# Nanobody contacts on a Nostoc leucine-rich repeat protein

The target is a leucine-rich repeat domain-containing protein from Nostoc, and the sequence here may be just one domain of it.

Target sequence: MVNTPQRFLEKIREAKNKQLKELDLSNHWFIYDKEKLTEIPVEVFELEWLEVLDLSGNKLTTLPEAIARLQQLTSLDLSSNQLTTLPEAIASLQQLTS

The binder is a 116-residue nanobody, numbered sequentially along its chain rather than by an antibody convention.

Starting sequence: QVQLVESGGGLVQPGGRLRLSCAASGFEFHLYEMQWYRQSPGTERELVAAISLGGGTTDYGDSVKGRFTISRDNAKTTVYLEMNSLKPEDTATYYCSAIYFRRQYWGRGTQVTVSS

Modelled complex:
Amino acid sequence: MVNTPQRFLEKIREAKNKQLKELDLSNHWFIYDKEKLTEIPVEVFELEWLEVLDLSGNKLTTLPEAIARLQQLTSLDLSSNQLTTLPEAIASLQQLTS
Amino acid sequence: QVQLVESGGGLVQPGGRLRLSCAASGFEFHLYEMQWYRQSPGTERELVAAISLGGGTTDYGDSVKGRFTISRDNAKTTVYLEMNSLKPEDTATYYCSAIYFRRQYWGRGTQVTVSS
């Protein structure tokens, strides 16, 4: 079972309600490991208008195929995670520049 | 125009208390994580406390945990730092900071001096 830290839930909720094009789920300012993501909350993939997604500084080990739903992404920051593989679907995100 | 204005600093004796305020304007306050930092001469700026958008999550530096409390009032676009049991080591300039993604804004700071 995946437990999403409350501060990330607040950010996702605001992005959905205001249709924000940027979502910052990075973890650079909190010192507790329990405040880090181990999986991308599924609600993120509903935000198909997103252009910038920052997931840096978390504990992600995989990136689900659903990432391909975010066709508007120009920036996806996955640095400082524990990824071992990327899904083939990421190649369909042809607007990525970073 | 983005503004962060700290107030409430001053001179206090050890064991005393102060309440800092940071009034914010010029941006969508409720979208920003808010933080307090402090810096003494010759040192690097250090994180003191952080608070999430709705105030549901807070965090503190180890040296102030249990003595300092961060809070925010989104309706008044203000963040607070309640400082209790102050020590000479807490002497520093305290800065309010607002963080959204890669953008970080800073106030001008307010001086807190703890001395007998």
């Amino acid at each position: 079972m995946v437990n999403t830290p409350q501060r990330f839930l607040e950010k996702i909720r605001e992005a959905k309600n205001k249709q924000l094009k940027e979502l910052d789920l990075s973890n650079h300012w909190f010192i507790y490991d329990k405040e880090k993501l181990t999986e991308i909350p599924v609600e993120v993939f509903e935000l198909e208008w997103l252009e910038v997604l920052d997931l840096s500084g978390n504990k992600l080990t995989t990136l689900p195929e659903a990432i391909a739903r975010l066709q508007q992404l120009t920036s996806l920051d996955l640095s400082s995670n524990q990824l071992t593989t990327l899904p083939e679907a990421i190649a369909s995100l042809q607007q990525l520049t970073s | 125009q983005v503004q962060l204005v700290e107030s409430g600093g001053g001179l206090v004796q050890p064991g005393g208390r102060l309440r800092l305020s940071c009034a914010a304007s010029g941006f969508e306050f409720h979208l920003y994580e808010m933080q307090w930092y402090r810096q003494s001469p010759g040192t690097e700026r250090e994180l003191v406390a952080a608070i999430s958008l709705g105030g549901g999550t807070t965090d503190y530096g180890d040296s102030v945990k249990g003595r300092f409390t961060i809070s925010r009032d989104n309706a008044k676009t203000t963040v607070y730092l309640e400082m209790n049991s102050l020590k000479p080591e807490d002497t520093a300039t305290y800065y309010c900071s607002a963080i959204y993604f890669r953008r970080q804004y800073w106030g001008r700071g307010t001086q807190v001096t703890v001395s007998s």

The site spans a charged target helix (Arg7, Glu10, Lys11, Glu14), a row of strands (Glu22 to Asp24, Val52, Asp54) and an aromatic loop (His28 to Tyr32). All structures and outcomes here are computed predictions for the interface, not measurements. Each step is compared with the current lead, initially the starting design, and every replacement is in the binder.

## The CDR2 and CDR3 loops

Step 1 makes Arg102Ile in CDR3, which is inferior by the score. Arg102 has no steady target contact, yet the variant cannot be placed on the target with confidence. The contacts do not explain the loss.

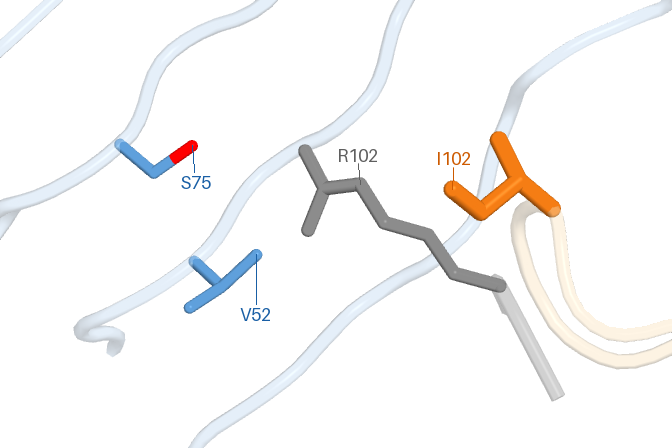
Arg102Ile near target Val52 and Ser75, with the old side chain gray, the new one orange and target residues blue. Dashes in these pictures mark polar contacts in a single prediction; the description keeps to bonds found in a majority of the models.

Step 2, Gly56Leu in CDR2, leaves the score essentially level. Glycine only grazes target Glu10, whereas leucine rests against Gln6 and Glu10 and hydrogen bonds to Glu10 through its backbone. Binder Gln104 also picks up target Trp29. The added contacts bring no clear benefit, and Gly56 stays.

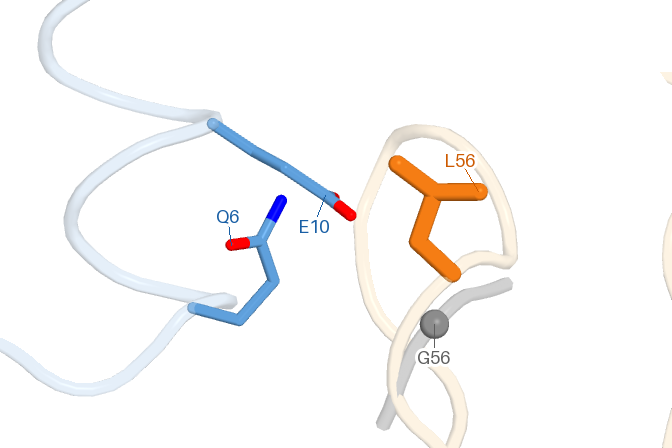
Gly56Leu beside target Gln6 and Glu10.

In step 3, Leu53Asn in CDR2 is disfavored by the calculation. Leucine lies against target Lys11 while its backbone hydrogen bonds to Glu10; with asparagine, no reliable pose emerges. A lysine has a long hydrocarbon stem, which leucine probably covers better than a short, polar amide can.

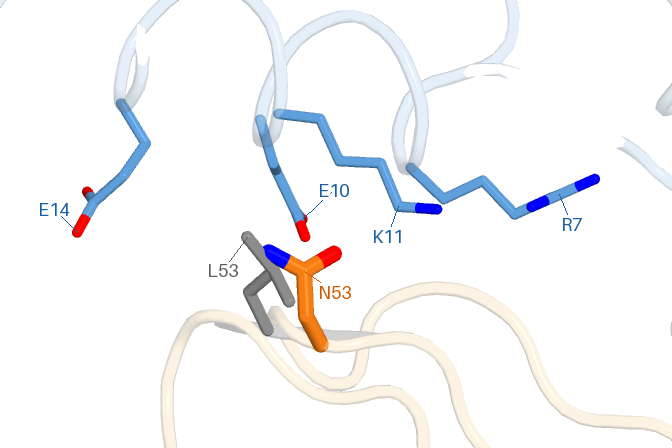
Leu53Asn with target Arg7, Glu10, Lys11 and Glu14.

Ile99Tyr, the CDR3 replacement of step 4, is inferior by the score. Isoleucine makes no consistent contact with the target, and the tyrosine variant has no dependable placement. The larger ring might disturb the loop, but the contacts offer no explanation.

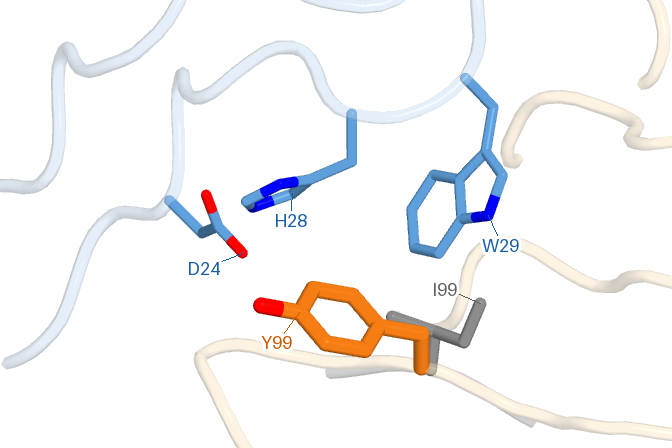
Ile99Tyr near target Asp24, His28 and Trp29.

The calculation disfavors Leu53Phe in step 5. The modelled complex becomes uncertain, so leucine's contacts with target Glu10 and Lys11 have no clear counterpart. Since phenylalanine is also hydrophobic, the position seems to depend on shape as well as on nonpolar character.

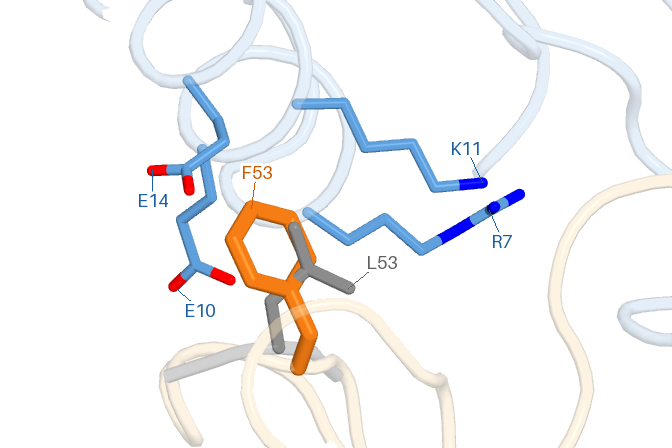
Leu53Phe with target Arg7, Glu10, Lys11 and Glu14.

Step 6 introduces Arg102Glu and is far inferior by the score. Again there is no steady contact to lose, and no trustworthy pose results. The target's strands carry several acidic residues, so charge may explain why a neutral residue here costs something and a negative one costs more.

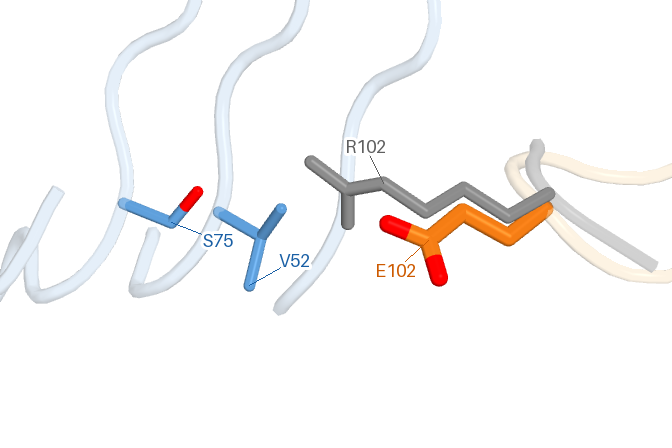
Arg102Glu laid onto the earlier design's pose, near target Val52 and Ser75.

Phe101Tyr in CDR3, step 7, is disfavored by the calculation. Phenylalanine sits on target Leu23, Asp24, Val52 and Asp54, with a backbone hydrogen bond to Asp24, while the tyrosine variant finds no convincing position. The only addition is a hydroxyl, which may lack room or a hydrogen-bonding partner.

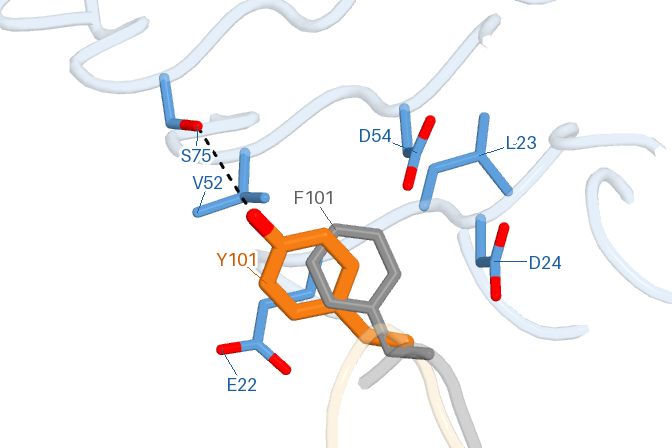
Phe101Tyr over target Glu22, Leu23, Asp24, Val52, Asp54 and Ser75.

## The charged helix and its surroundings

In step 8, the calculation strongly disfavors Ser52Arg in CDR2. Serine tucks against target Arg7 and hydrogen bonds to Glu10. Arginine could in principle pair with Glu10, but the complex is no longer confidently predicted. Its bulk and its positive charge beside Arg7 are both plausible causes.

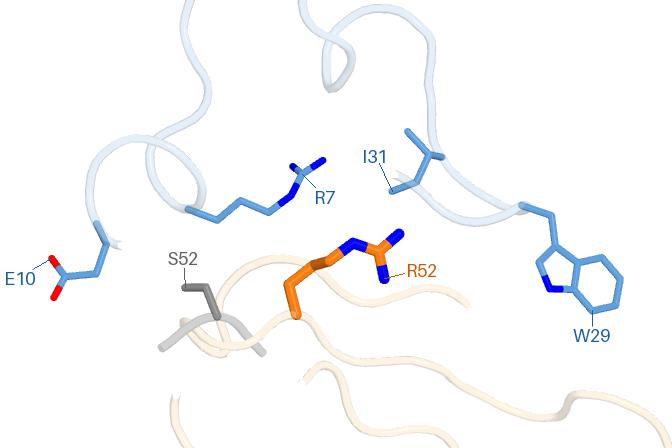
Ser52Arg among target Arg7, Glu10, Trp29 and Ile31.

Step 9 combines Leu53Gly + Arg103Leu and is inferior by the score, with an unresolved pose. Glycine removes the side chain that covers target Lys11, while Arg103 in CDR3 has no lasting contact to give up. Either replacement could be responsible.

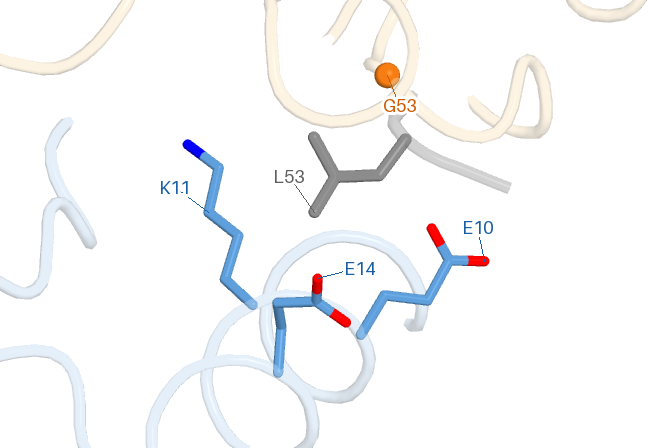
Leu53Gly beside target Glu10, Lys11 and Glu14.

Glu33Pro in CDR1, step 10, is disfavored by the calculation. The glutamate forms salt bridges with target Arg7 and Lys11 and also leans on Lys11. Proline has no charge to offer them and constrains the backbone, and either could account for the variant's uncertain placement.

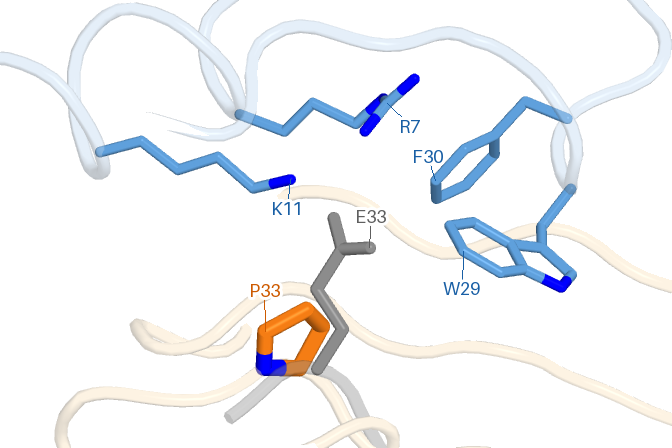
Glu33Pro laid onto the earlier design's pose, with target Arg7, Lys11, Trp29 and Phe30.

Step 11, Gln35Arg + Leu53Tyr, is far inferior by the score and yields no credible complex. Gln35 in CDR1 only brushes target Trp29, whereas Leu53 meets Glu10 and Lys11. Tyrosine may fit as poorly as phenylalanine seems to, but its effect cannot be separated from that of the arginine.

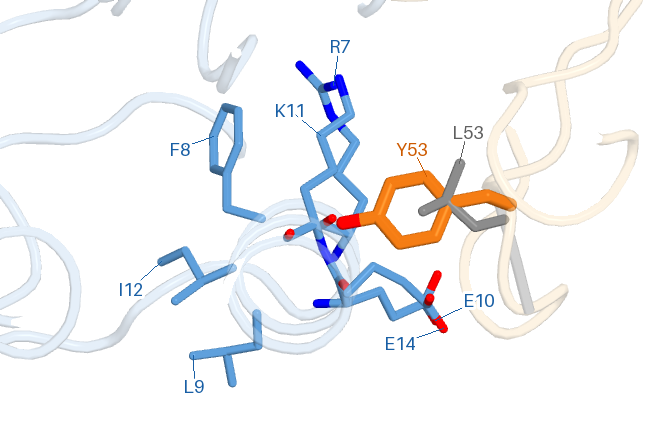
Leu53Tyr laid onto the earlier design's pose, along target Arg7 to Ile12 and Glu14.

With Ser52Arg + Leu53Val, step 12 is strongly disfavored by the calculation. Both original residues hydrogen bond to target Glu10, and the variant has no settled pose. Ser52Arg alone causes a similarly large loss, so this says little about valine beyond its failure to rescue the design.

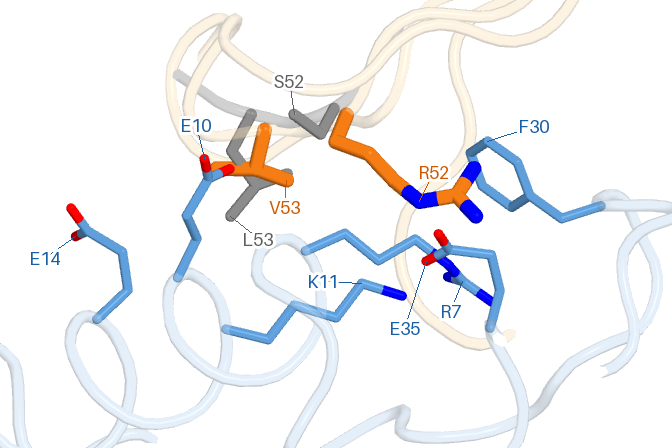
Ser52Arg + Leu53Val laid onto the earlier design's pose, with target Arg7, Glu10, Lys11, Glu14, Phe30 and Glu35.

Step 13 pairs Thr57Asp + Tyr100Ser and is far inferior by the score. Thr57 in CDR2 rests on target Arg7, and Tyr100 in CDR3 lightly touches Glu22 and Asp24. An aspartate might be expected to suit Arg7, but no reliable placement appears, and the cost cannot be assigned to either replacement. The starting design remains the current lead.

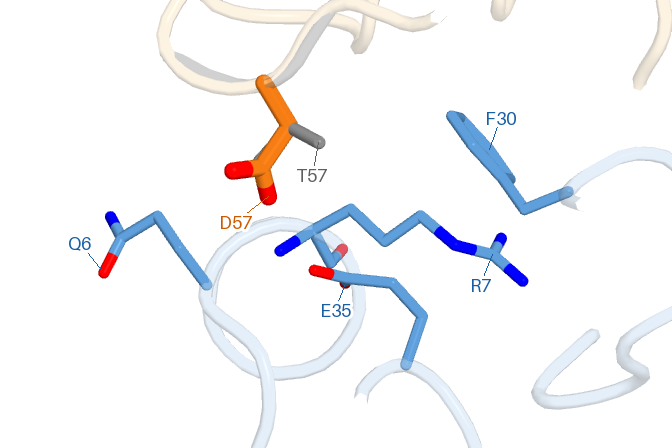
Thr57Asp laid onto the earlier design's pose, near target Gln6, Arg7, Phe30 and Glu35.

In step 14, Gly54Ala + Thr57Phe is favored by the calculation and becomes the current lead. Alanine keeps the backbone hydrogen bond to target Glu10 and adds packing against it. Phenylalanine retains threonine's contact with Arg7 and reaches Trp29 and Glu35 as well. An aromatic face suits both arginine and tryptophan, and a methyl may steady CDR2, but the gain belongs to the pair.

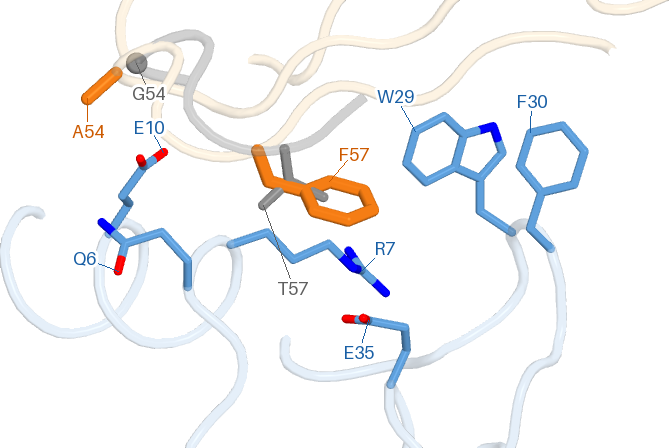
Gly54Ala + Thr57Phe with target Gln6, Arg7, Glu10, Trp29, Phe30 and Glu35.

Step 15 applies Leu53Asn to this new lead and is far inferior by the score. Leucine now packs against both target Glu10 and Lys11, besides its backbone hydrogen bond to Glu10, and asparagine again leaves the pose in doubt. The preference for leucine holds in both backgrounds, so Leu53 stays.

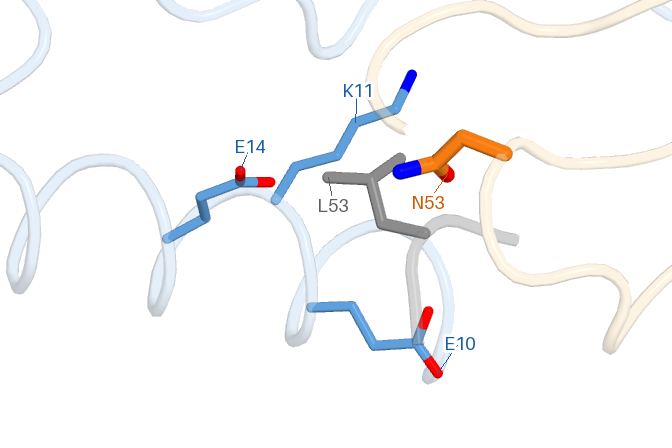
Leu53Asn beside target Glu10, Lys11 and Glu14.

## The strands

Phe101Leu, step 16, is neither favored nor disfavored to any clear degree. Leucine keeps the packing on target Glu22 and Asp24 and the backbone hydrogen bond to Asp24, but gives up Leu23, Val52 and Asp54. Elsewhere, binder Asp59 gains contact with target Tyr32, and Tyr100 with Asp24, which may compensate. Together with the tyrosine result, this suggests that a nonpolar side chain matters more than a ring. Phe101 is retained.

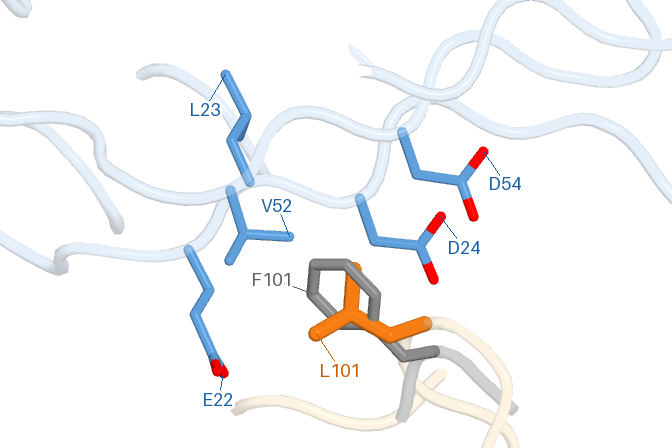
Phe101Leu over target Glu22, Leu23, Asp24, Val52 and Asp54.

Step 17 makes Tyr100Arg, which is superior by the score and is carried forward. In the current lead, tyrosine hydrogen bonds to target Glu22; arginine bonds to that residue's backbone instead. Binder Gln35 gains packing on target Trp29, while binder Leu47 leaves Phe30 and Arg102 loses a salt bridge it had formed with Asp54. These trades do not clearly explain the gain, though positive charge plausibly suits the acidic strands.

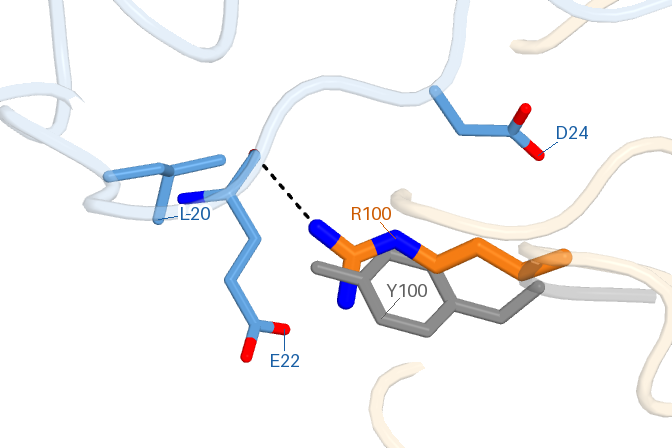
Tyr100Arg near target Leu20, Glu22 and Asp24.

## The aromatic loop

In step 18, the calculation favors Asp59Tyr in CDR2, and it joins the current lead. The aspartate, which touches target Phe30 and Tyr32 in the starting design, has no steady contact by this stage. Tyrosine settles against Trp29, Phe30 and Tyr32, and its ring probably matches this aromatic cluster better than a carboxylate does. Binder Glu33 also gains a hydrogen bond to Trp29, while binder Leu31 and Ile99 lose contact with target Leu20 and His28, respectively.

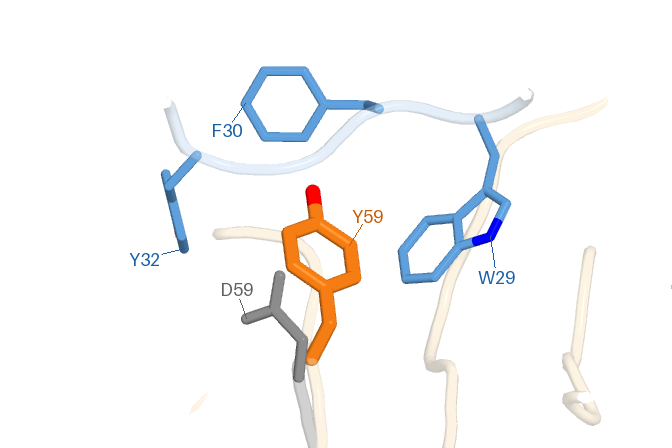
Asp59Tyr against target Trp29, Phe30 and Tyr32.

## The whole interface

The best design overall carries Gly54Ala + Thr57Phe + Asp59Tyr + Tyr100Arg. It is far superior to the start by the score, although its predicted interface is only moderately confident.

Final sequence: QVQLVESGGGLVQPGGRLRLSCAASGFEFHLYEMQWYRQSPGTERELVAAISLAGGFTYYGDSVKGRFTISRDNAKTTVYLEMNSLKPEDTATYYCSAIRFRRQYWGRGTQVTVSS

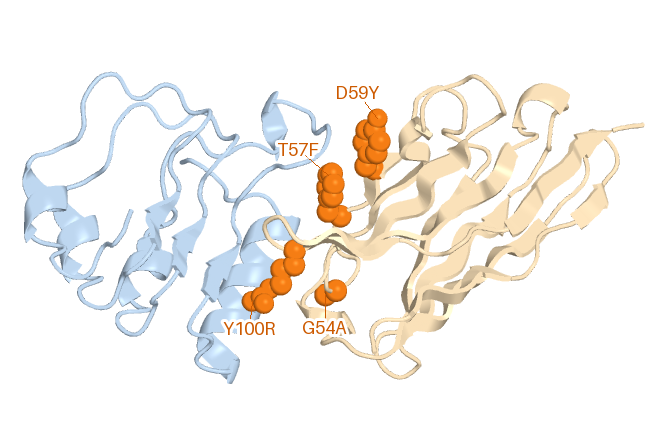
The final complex, with the target pale blue, the binder pale orange and side chains that differ from the start as orange spheres.

At the target helix, the predictions favor a close fit with complementary charge. Binder Glu33 bridges Arg7 and Lys11, and Leu53 covers Lys11. Target Glu10 takes hydrogen bonds from the small Ser52 and from the backbone of Leu53, Ala54 and Gly56. Because so much of this involves backbone, the shape of CDR2 is probably worth preserving.

Around the target's aromatic loop, they favor rings. Binder Tyr59 lies on Trp29, Phe30 and Tyr32, and Phe57, tested only together with Ala54, ends up against Arg7, Ile31 and Glu35. Binder Gln35, Leu47, Ala50 and Ile99 also surround Trp29.

On the strands, they favor a nonpolar residue flanked by positive charge. Binder Phe101 supplies the packing and a backbone hydrogen bond to target Asp24, with leucine doing about as well. In the final model, Arg100 and Arg103 form salt bridges with target Glu22, and Arg102 with Asp77.

The predictions argue against proline at binder position 33, arginine at 52, asparagine or phenylalanine at 53, tyrosine at 99 or 101, and isoleucine or especially glutamate at 102. Even a residue with no steady contact can be costly to replace, and extra contacts, as with leucine at 56, need not improve predicted binding.